# Minibinder substitutions against an anti-sigma factor antagonist from the PVC group

Target sequence: MELNCTRKDNVGIVALHGALTAATVDAFREQLRSWQEAESDVLNYVVDMGDVDFMDSAGLGALIATLKRITERGGDLKIAGLQKKPRMVFEITRAYKVFEIYDSVDEAVRSYSD

Starting binder sequence: MSFRERLEAFAEAVKEITDEDIDRKVEEFFDGDFSDEKEEKEIKEALKNFLENILELIKKLLK

Computed backbone of the complex, before any changes:
């Protein structure tokens, strides 16, 4: 699991690469925590899952726990770019009840300005 | 909606998911092509375990 974090229009863009699973969630959490400490004025986030080909329940749990921490600071976390398998997971679990989901990062970023 | 309200709505939605919902979604994923019955069964079981794990997590977060 590799993270590439950037900021655009005061939104934190967290690009994930590879699988988001029990084996990779610790690396995800630590890398994101480090970036958030360095960019502590960023409140709103988009997780770009365009290069994520698989996700298990630990991965979804990590996203929910991350959303919790972000909302405690007054922000939000939105999902973008779901591939077919992770998209099926979000659909069958009804995770769109807890996350706003967009086809692209640009759409998700714009949603914070609307 | 607050995080807690969103999570509560998510919990209620997960509780309503049935084996038939899982069967239907898996069938849609394979487009009705059951060329590997063992793989389909394994995916259905994985989804059931996935839902159980997520519901357990939601319950912990709501405490």
């Amino acid at each position: 699991m590799e993270l590439n974090c950037t900021r655009k229009d005061n939104v934190g863009i967290v690009a994930l690469h590879g699988a988001l699973t029990a084996a990779t969630v610790d690396a995800f959490r630590e890398q994101l925590r480090s970036w958030q400490e360095a960019e502590s004025d960023v409140l709103n986030y988009v997780v770009d899952m365009g290069d994520v080909d698989f996700m298990d329940s630990a991965g979804l749990g990590a996203l929910i726990a991350t959303l919790k921490r972000i909302t405690e600071r007054g922000g939000d976390l939105k999902i973008a770019g779901l591939q077919k398998k992770p998209r099926m997971v979000f659909e069958i679990t009804r995770a769109y009840k807890v996350f706003e989901i967009y086809d692209s990062v640009d759409e998700a970023v714009r949603s914070y300005s609307d | 909606m607050s995080f807690r309200e969103r999570l509560e709505a998510f919990a209620e939605a997960v509780k309503e998911i049935t084996d038939e919902d899982i069967d239907r979604k898996v069938e849609e994923f394979f487009d009705g092509d059951f060329s590997d019955e063992k793989e389909e069964k394994e995916i259905k079981e994985a989804l059931k375990n996935f839902l159980e794990n997520i519901l357990e997590l939601i319950k912990k977060l709501l405490k």

Every structure here, like every gain, loss or tie in binding, is computed rather than measured.

## Variant 1: p.Arg6Met, p.Phe29Leu and p.Leu57Phe

What happens with a substitution in each of the binder's three helices?

Prediction: Binding is weaker. Binder Arg6 forms a salt bridge with target Asp76 and a hydrogen bond to the Val98 backbone; methionine can do neither and just rests against Val98. Leu29 loses contact with target Lys85, while binder Phe57 adds one with Ile64. The lost polar bonds are a plausible cause, though their effect is not isolated. The starting binder remains the parent sequence.

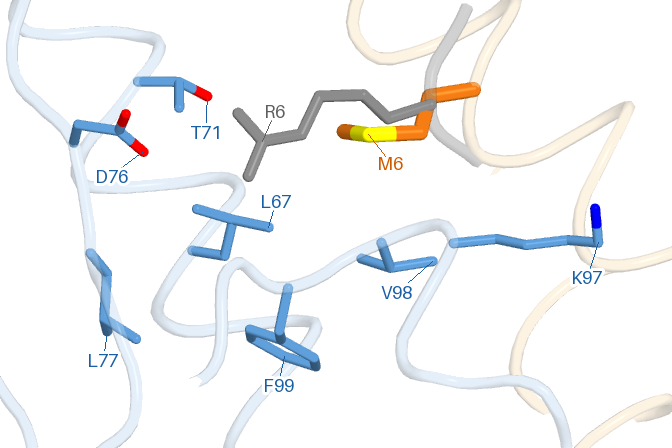
Binder p.Arg6Met near target Leu67, Asp76 and Val98, with the old side chain in gray, the new one in orange and target residues in blue. Here and below, any dashes link polar atoms that lie close in one sampled model; some don't hold up in repeat predictions, and the text doesn't count them.

## Variant 2: p.Phe10Lys

How does lysine fare at position 10 of helix 1?

Prediction: This substitution greatly destabilizes the complex. In the parent sequence, Phe10 lies against target Ile64, Thr93, Arg94, Ala95, Lys97 and Val98. With lysine, the binder cannot be reliably placed. A positive charge probably suits neither the nonpolar surface nor the nearby basic residues.

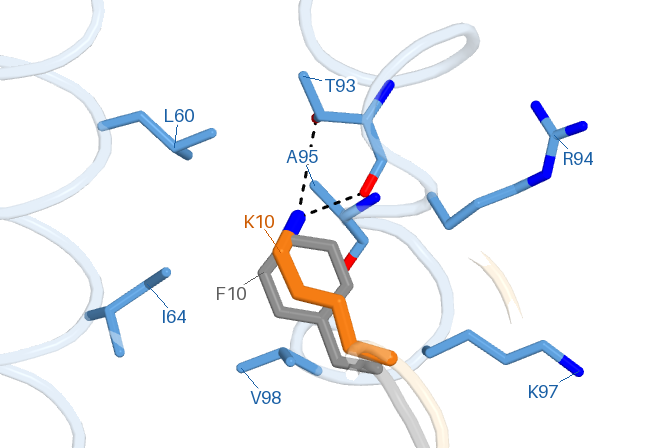
Binder p.Phe10Lys near target Ile64, Thr93, Arg94 and Val98.

## Variant 3: p.Ala11Gln, p.Ile54Val and p.Leu61Phe

What comes of glutamine in helix 1 together with valine and phenylalanine in helix 3?

Prediction: Binding is stronger. Binder Phe61 keeps leucine's contact with target Ile64 and extends to Ala65. Where Ile54 sat against target Ser57 and Leu60, the shorter Val54 only brushes Leu60 and Thr93. Binder position 11 has no lasting target contact with either residue. Helix 3 may fit better, but no single substitution can be credited. All three enter the parent sequence.

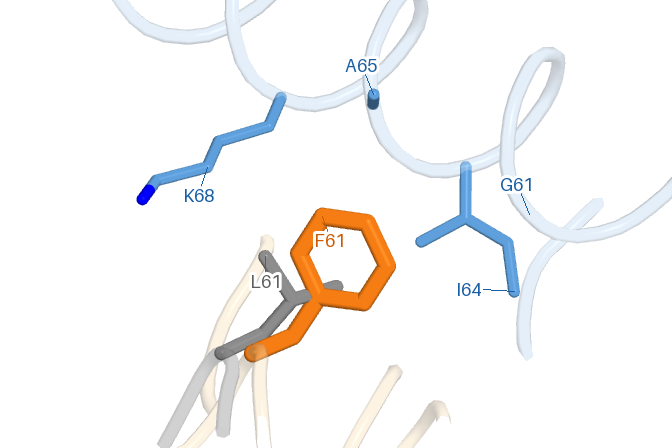
Binder p.Leu61Phe near target Gly61, Ile64, Ala65 and Lys68.

## Variant 4: p.Phe10Met and p.Val14Ala

What do two smaller nonpolar side chains do in helix 1?

Prediction: Together they stabilize the complex. Met10 retains the ring's contacts with target Thr93, Arg94, Ala95 and Val98, giving up Lys97. Ala14, like valine, only skims the target. Binder Leu7 now meets target Ile64 and binder Ala9 meets Lys97, although binder Asp21 loses its salt bridge to Arg94. A flexible methionine beside a small alanine may let the helix settle more closely. Both are carried forward.

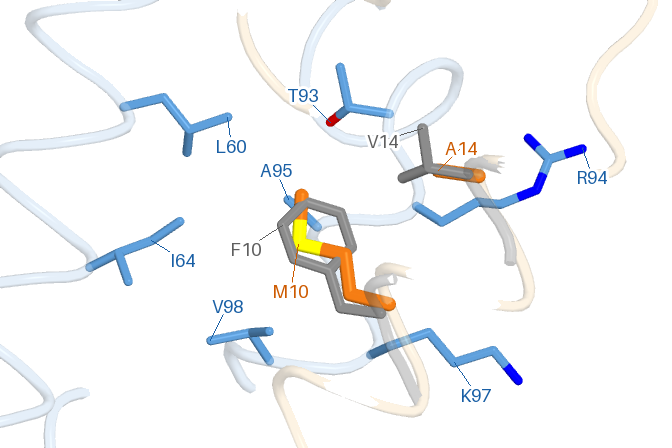
Binder p.Phe10Met and p.Val14Ala near target Thr93, Arg94, Ala95 and Val98.

## Variant 5: p.Ala9Lys

Does lysine at position 9 of helix 1 make a difference?

Prediction: Binding is essentially unchanged. Ala9 rests against target Lys97, which the new lysine merely grazes. A long side chain may be able to turn its charge toward solvent here. The parent sequence keeps alanine.

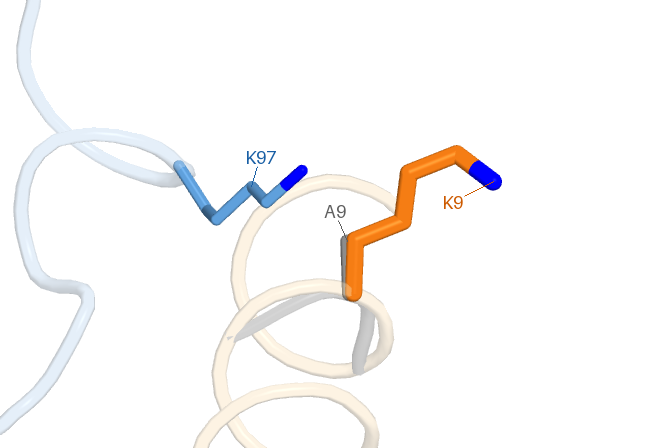
Binder p.Ala9Lys near target Lys97.

## Variant 6: p.Phe61Leu

What if position 61, near the end of helix 3, returns to leucine?

Prediction: The complex is about as stable as before. Phe61 covers target Ile64, Ala65 and Lys68, whereas leucine only lightly touches Ile64. Binder Met10 gains contact with Ile64 as Leu7 loses it. The ring appears dispensable, which cautions against crediting it for variant 3. Phe61 stays in the parent sequence.

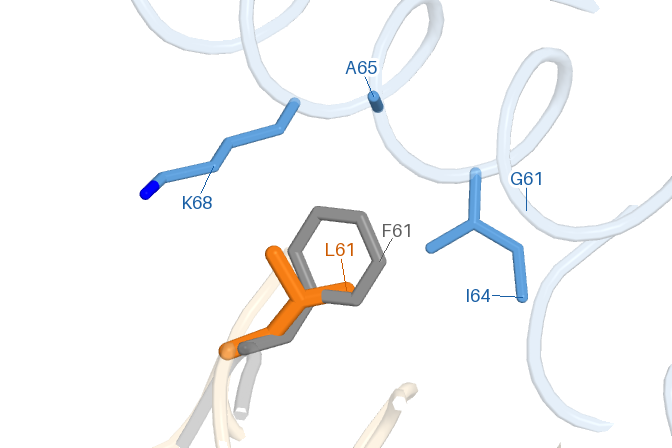
Binder p.Phe61Leu near target Ile64, Ala65 and Lys68.

## Variant 7: p.Val54Tyr

How does an aromatic ring fare at position 54 of helix 3?

Prediction: Binding is much weaker. Tyrosine keeps valine's contacts with target Leu60 and Thr93 and adds Ile64, so the contacts alone do not explain the result. The ring may crowd the interface or bury its hydroxyl without a partner. Val54 is retained.

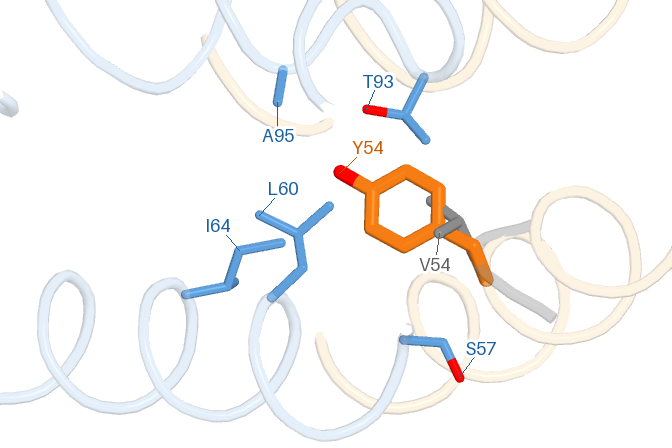
Binder p.Val54Tyr near target Leu60, Ile64 and Thr93.

## Variant 8: p.Phe3Met, p.Arg6Gln and p.Val54Gly

What follows from methionine and glutamine early in helix 1, plus glycine in helix 3?

Prediction: The combination strongly destabilizes the complex. No dependable binding arrangement emerges. It removes the Phe3 ring from target Ile64, Leu67 and Lys68, the charge that pairs with target Asp76, and the valine facing target Leu60 and Thr93. Glycine also tends to loosen helices. Any of these could contribute, and none is kept.

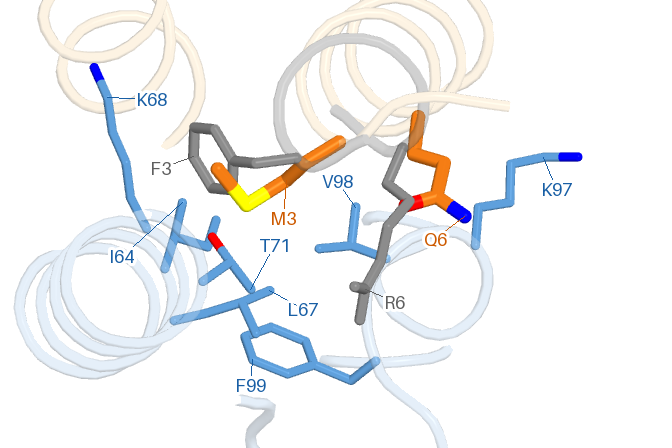
Binder p.Arg6Gln and p.Phe3Met near target Ile64, Leu67, Lys68 and Val98.

## Variant 9: p.Arg6Asp, p.Ala14Thr and p.Ile22Val

What is the effect of aspartate and threonine in helix 1, with valine in helix 2?

Prediction: Binding is far weaker. Asp6 still touches target Val98 but loses the backbone hydrogen bond and the Asp76 salt bridge. Thr14 gains a hydrogen bond to the target's Thr93 backbone, and Val22 preserves contact with Ile92. Placing a negative charge near target Asp76 is the likeliest cause, consistent with the earlier variants lacking Arg6. The parent sequence stands.

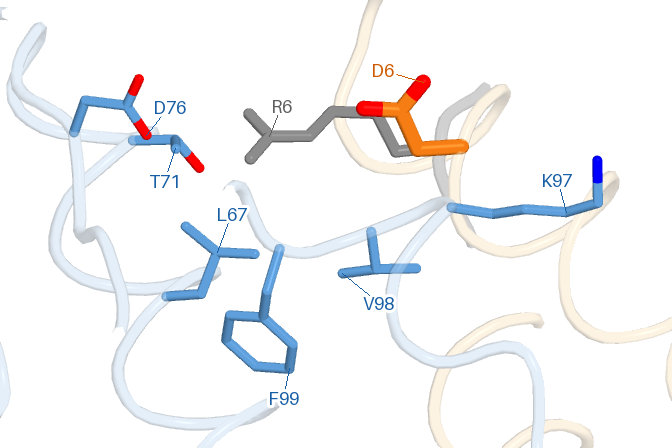
Binder p.Arg6Asp near target Asp76 and Val98.

## Variant 10: p.Phe3Asp, p.Ala9Gln and p.Leu57Tyr

How do two polar residues in helix 1 combine with tyrosine in helix 3?

Prediction: The complex is greatly destabilized. Asp3 trades the ring's packing against target Ile64, Leu67 and Lys68 for a salt bridge to Lys68 and a hydrogen bond to Thr71. Binder Tyr57 hydrogen-bonds to the target's Gly61 backbone and reaches Ile64, while Gln9 keeps contact with Lys97. Polar bonds compete with water and may not repay the lost nonpolar packing. These substitutions are dropped.

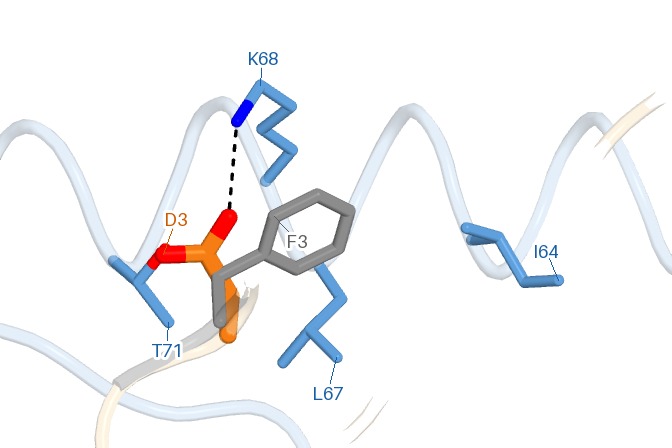
Binder p.Phe3Asp near target Ile64, Leu67, Lys68 and Thr71.

## Variant 11: p.Ile22Phe and p.Leu51Val

What happens when position 22 in helix 2 grows and position 51 in helix 3 shrinks?

Prediction: Binding weakens sharply. Phe22 rests on target Ile92, as isoleucine did, and Val51 packs there too, where leucine only brushed Ile92 and Thr93. However, binder Lys25 comes away from target Met88 and Ile92, and binder Phe29 shifts from Lys84 toward Arg87 and Glu91. The bulky Phe22 may be displacing helix 2. Neither substitution is kept.

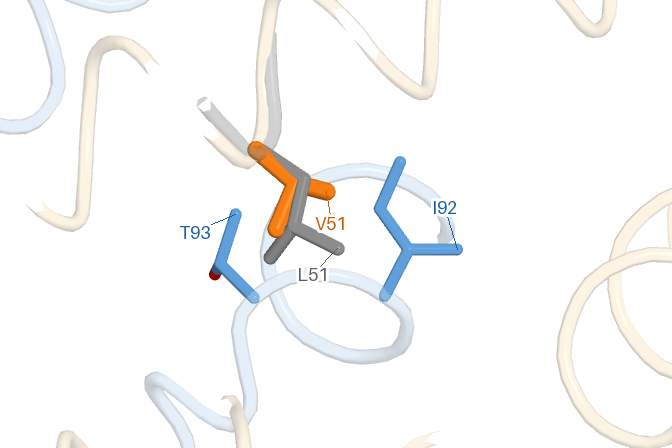
Binder p.Leu51Val near target Ile92 and Thr93.

## Variant 12: p.Ile17Val

Does removing a methyl group in the loop after helix 1 matter?

Prediction: Binding is stronger. Val17 keeps isoleucine's contact with target Arg94 and also meets Ile92. The shorter branched side chain may let the loop sit more comfortably against the target. Val17 joins the parent sequence.

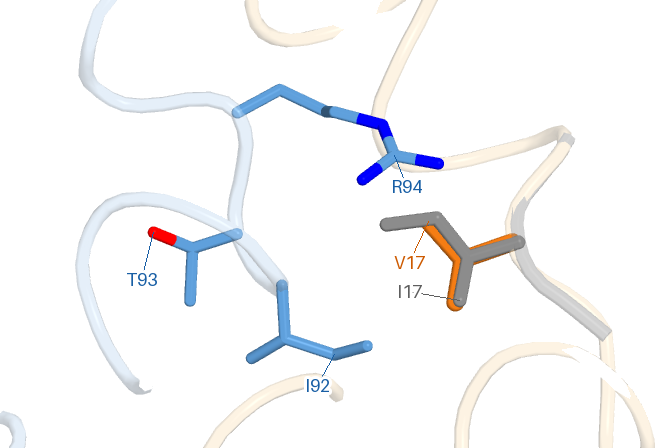
Binder p.Ile17Val near target Ile92, Thr93 and Arg94.

## Variant 13: p.Met10Tyr, p.Ala14Asp and p.Phe29Asp

What do tyrosine and aspartate in helix 1 do alongside aspartate in helix 2?

Prediction: They severely destabilize the complex. The binder's placement becomes uncertain. In the parent sequence, Met10 and Ala14 face target Thr93 and Arg94, while Phe29 lies against Lys84, Lys85 and Met88. Although aspartate could pair with those basic residues, polar groups probably fit poorly where nonpolar side chains sat. The individual effects cannot be separated, and all three are discarded.

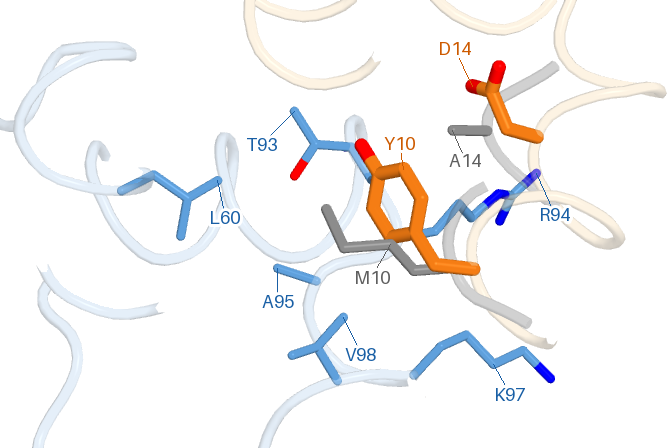
Binder p.Met10Tyr and p.Ala14Asp near target Thr93, Arg94, Ala95 and Val98.

## Variant 14: p.Phe50Leu

How does leucine compare with phenylalanine at position 50 of helix 3?

Prediction: The substitution stabilizes the complex. Leu50 holds the contacts with target Asp56, Ser57 and Val89 but releases Thr93. Binder Met10, Leu47 and Val54 gain contacts with target Ile64, Ile92 and Ser57, respectively. Binder Val17 leaves Ile92, and Phe29 loses a backbone hydrogen bond to Lys84. Less bulk may allow neighboring side chains to pack better. Leu50 is carried forward.

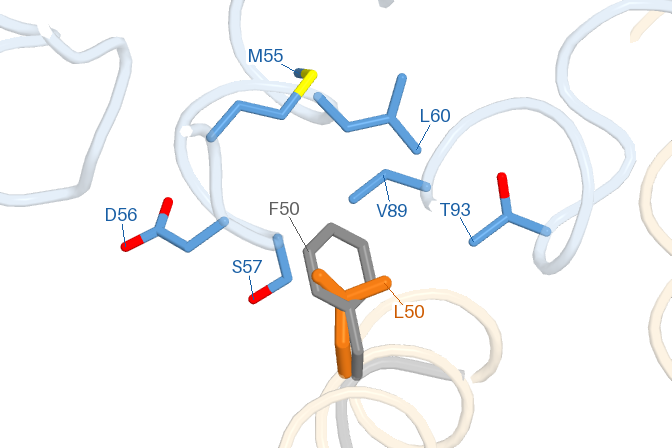
Binder p.Phe50Leu near target Asp56, Ser57, Val89 and Thr93.

## Variant 15: p.Leu51Val and p.Asn53Glu

What results from valine and glutamate close together in helix 3?

Prediction: Binding stays about the same. Position 51 switches from target Thr93 to Ile92, and Glu53 turns a glancing contact with target Ser57 into a hydrogen bond. Binder Asp21 regains its salt bridge to Arg94, but Lys25 and Leu47 leave Ile92, so gains and losses may cancel. The tolerance of Val51 points toward Phe22 as the problem in variant 11. The parent sequence is unchanged.

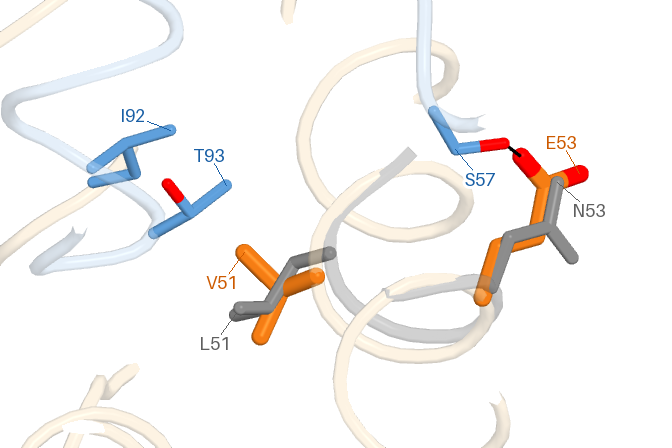
Binder p.Leu51Val and p.Asn53Glu near target Ser57, Ile92 and Thr93.

## Variant 16: p.Leu7Lys and p.Leu57Arg

What if a leucine in helix 1 and another in helix 3 become basic residues?

Prediction: Binding is much weaker. Lys7 abandons target Ile64 and only grazes Val98. Binder Arg57 swings from target Gly61 to Ser57 and Ala58, and binder Phe61 also loses Ile64. Neither new charge forms a salt bridge with the target, and uncovering Ile64 is probably costly. Both leucines remain.

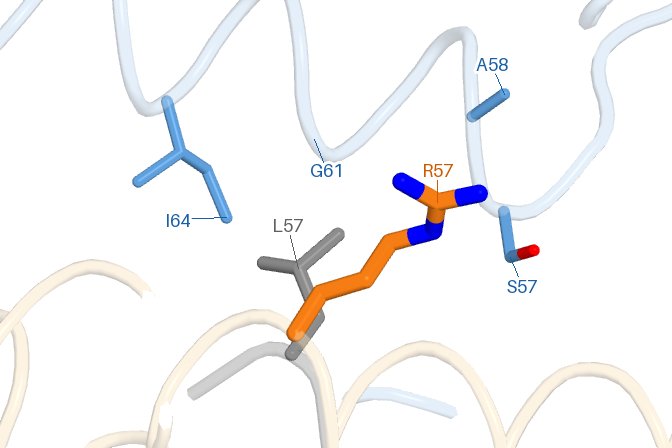
Binder p.Leu57Arg near target Ser57, Ala58, Gly61 and Ile64.

## Variant 17: p.Arg24Asp, p.Leu51Val and p.Lys63Gln

How does valine in helix 3 fare with aspartate in helix 2 and glutamine at the C-terminus?

Prediction: The set neither stabilizes nor destabilizes the complex appreciably. Binder positions 24 and 63 make no persistent target contact before or after, which likely explains their tolerance. Val51 again moves from target Thr93 to Ile92, with the same surrounding shifts as in variant 15. The parent sequence is retained.

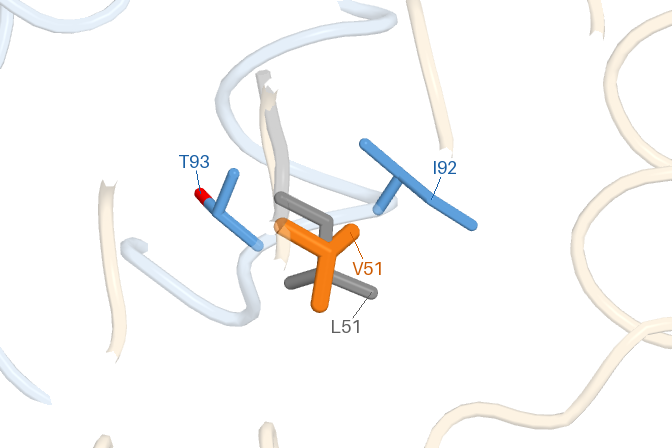
Binder p.Leu51Val near target Ile92 and Thr93.

## The final design

Variant 14 is the best overall, with a confidently modelled interface and much stronger predicted binding than the starting binder. It carries p.Phe10Met, p.Ala11Gln, p.Val14Ala, p.Ile17Val, p.Phe50Leu, p.Ile54Val and p.Leu61Phe.

Final binder sequence: MSFRERLEAMQEAAKEVTDEDIDRKVEEFFDGDFSDEKEEKEIKEALKNLLENVLELIKKFLK

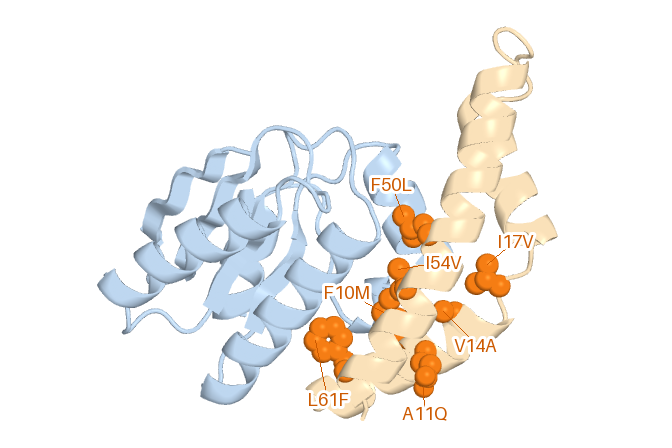
The final complex, with the target in pale blue, the binder in pale orange and side chains that differ from the start as orange spheres.

## What this target wants from a binder

The predictions favor nonpolar side chains over the target surface from Leu60 to Lys68 and from Met88 to Val98. In helix 1, binder Phe3, Leu7 and Met10 cover target Ile64, while Arg6 pairs with Asp76 and the Val98 backbone. In helix 2, binder Ile22 and Phe29 cover target Ile92 and Met88, and Lys25 pairs with Glu91. Every variant replacing Phe3, Arg6, Leu7, Ile22, Phe29 or Leu57 has weaker predicted binding, though always with other substitutions present.

Moderate size is favored over bulk. Val17 and Leu50 are each predicted to stabilize the complex, as is Met10 together with Ala14, and valine suits position 54 far better than tyrosine. Binder positions 9, 24, 51, 53, 61 and 63 appear to tolerate the alternatives tried.

The predictions argue against lysine at position 10 and, less directly, against charges at binder positions 3, 7, 14, 29 and 57, aspartate at 6, glycine at 54 or a ring at 22. Added contacts or hydrogen bonds do not by themselves make predicted binding stronger.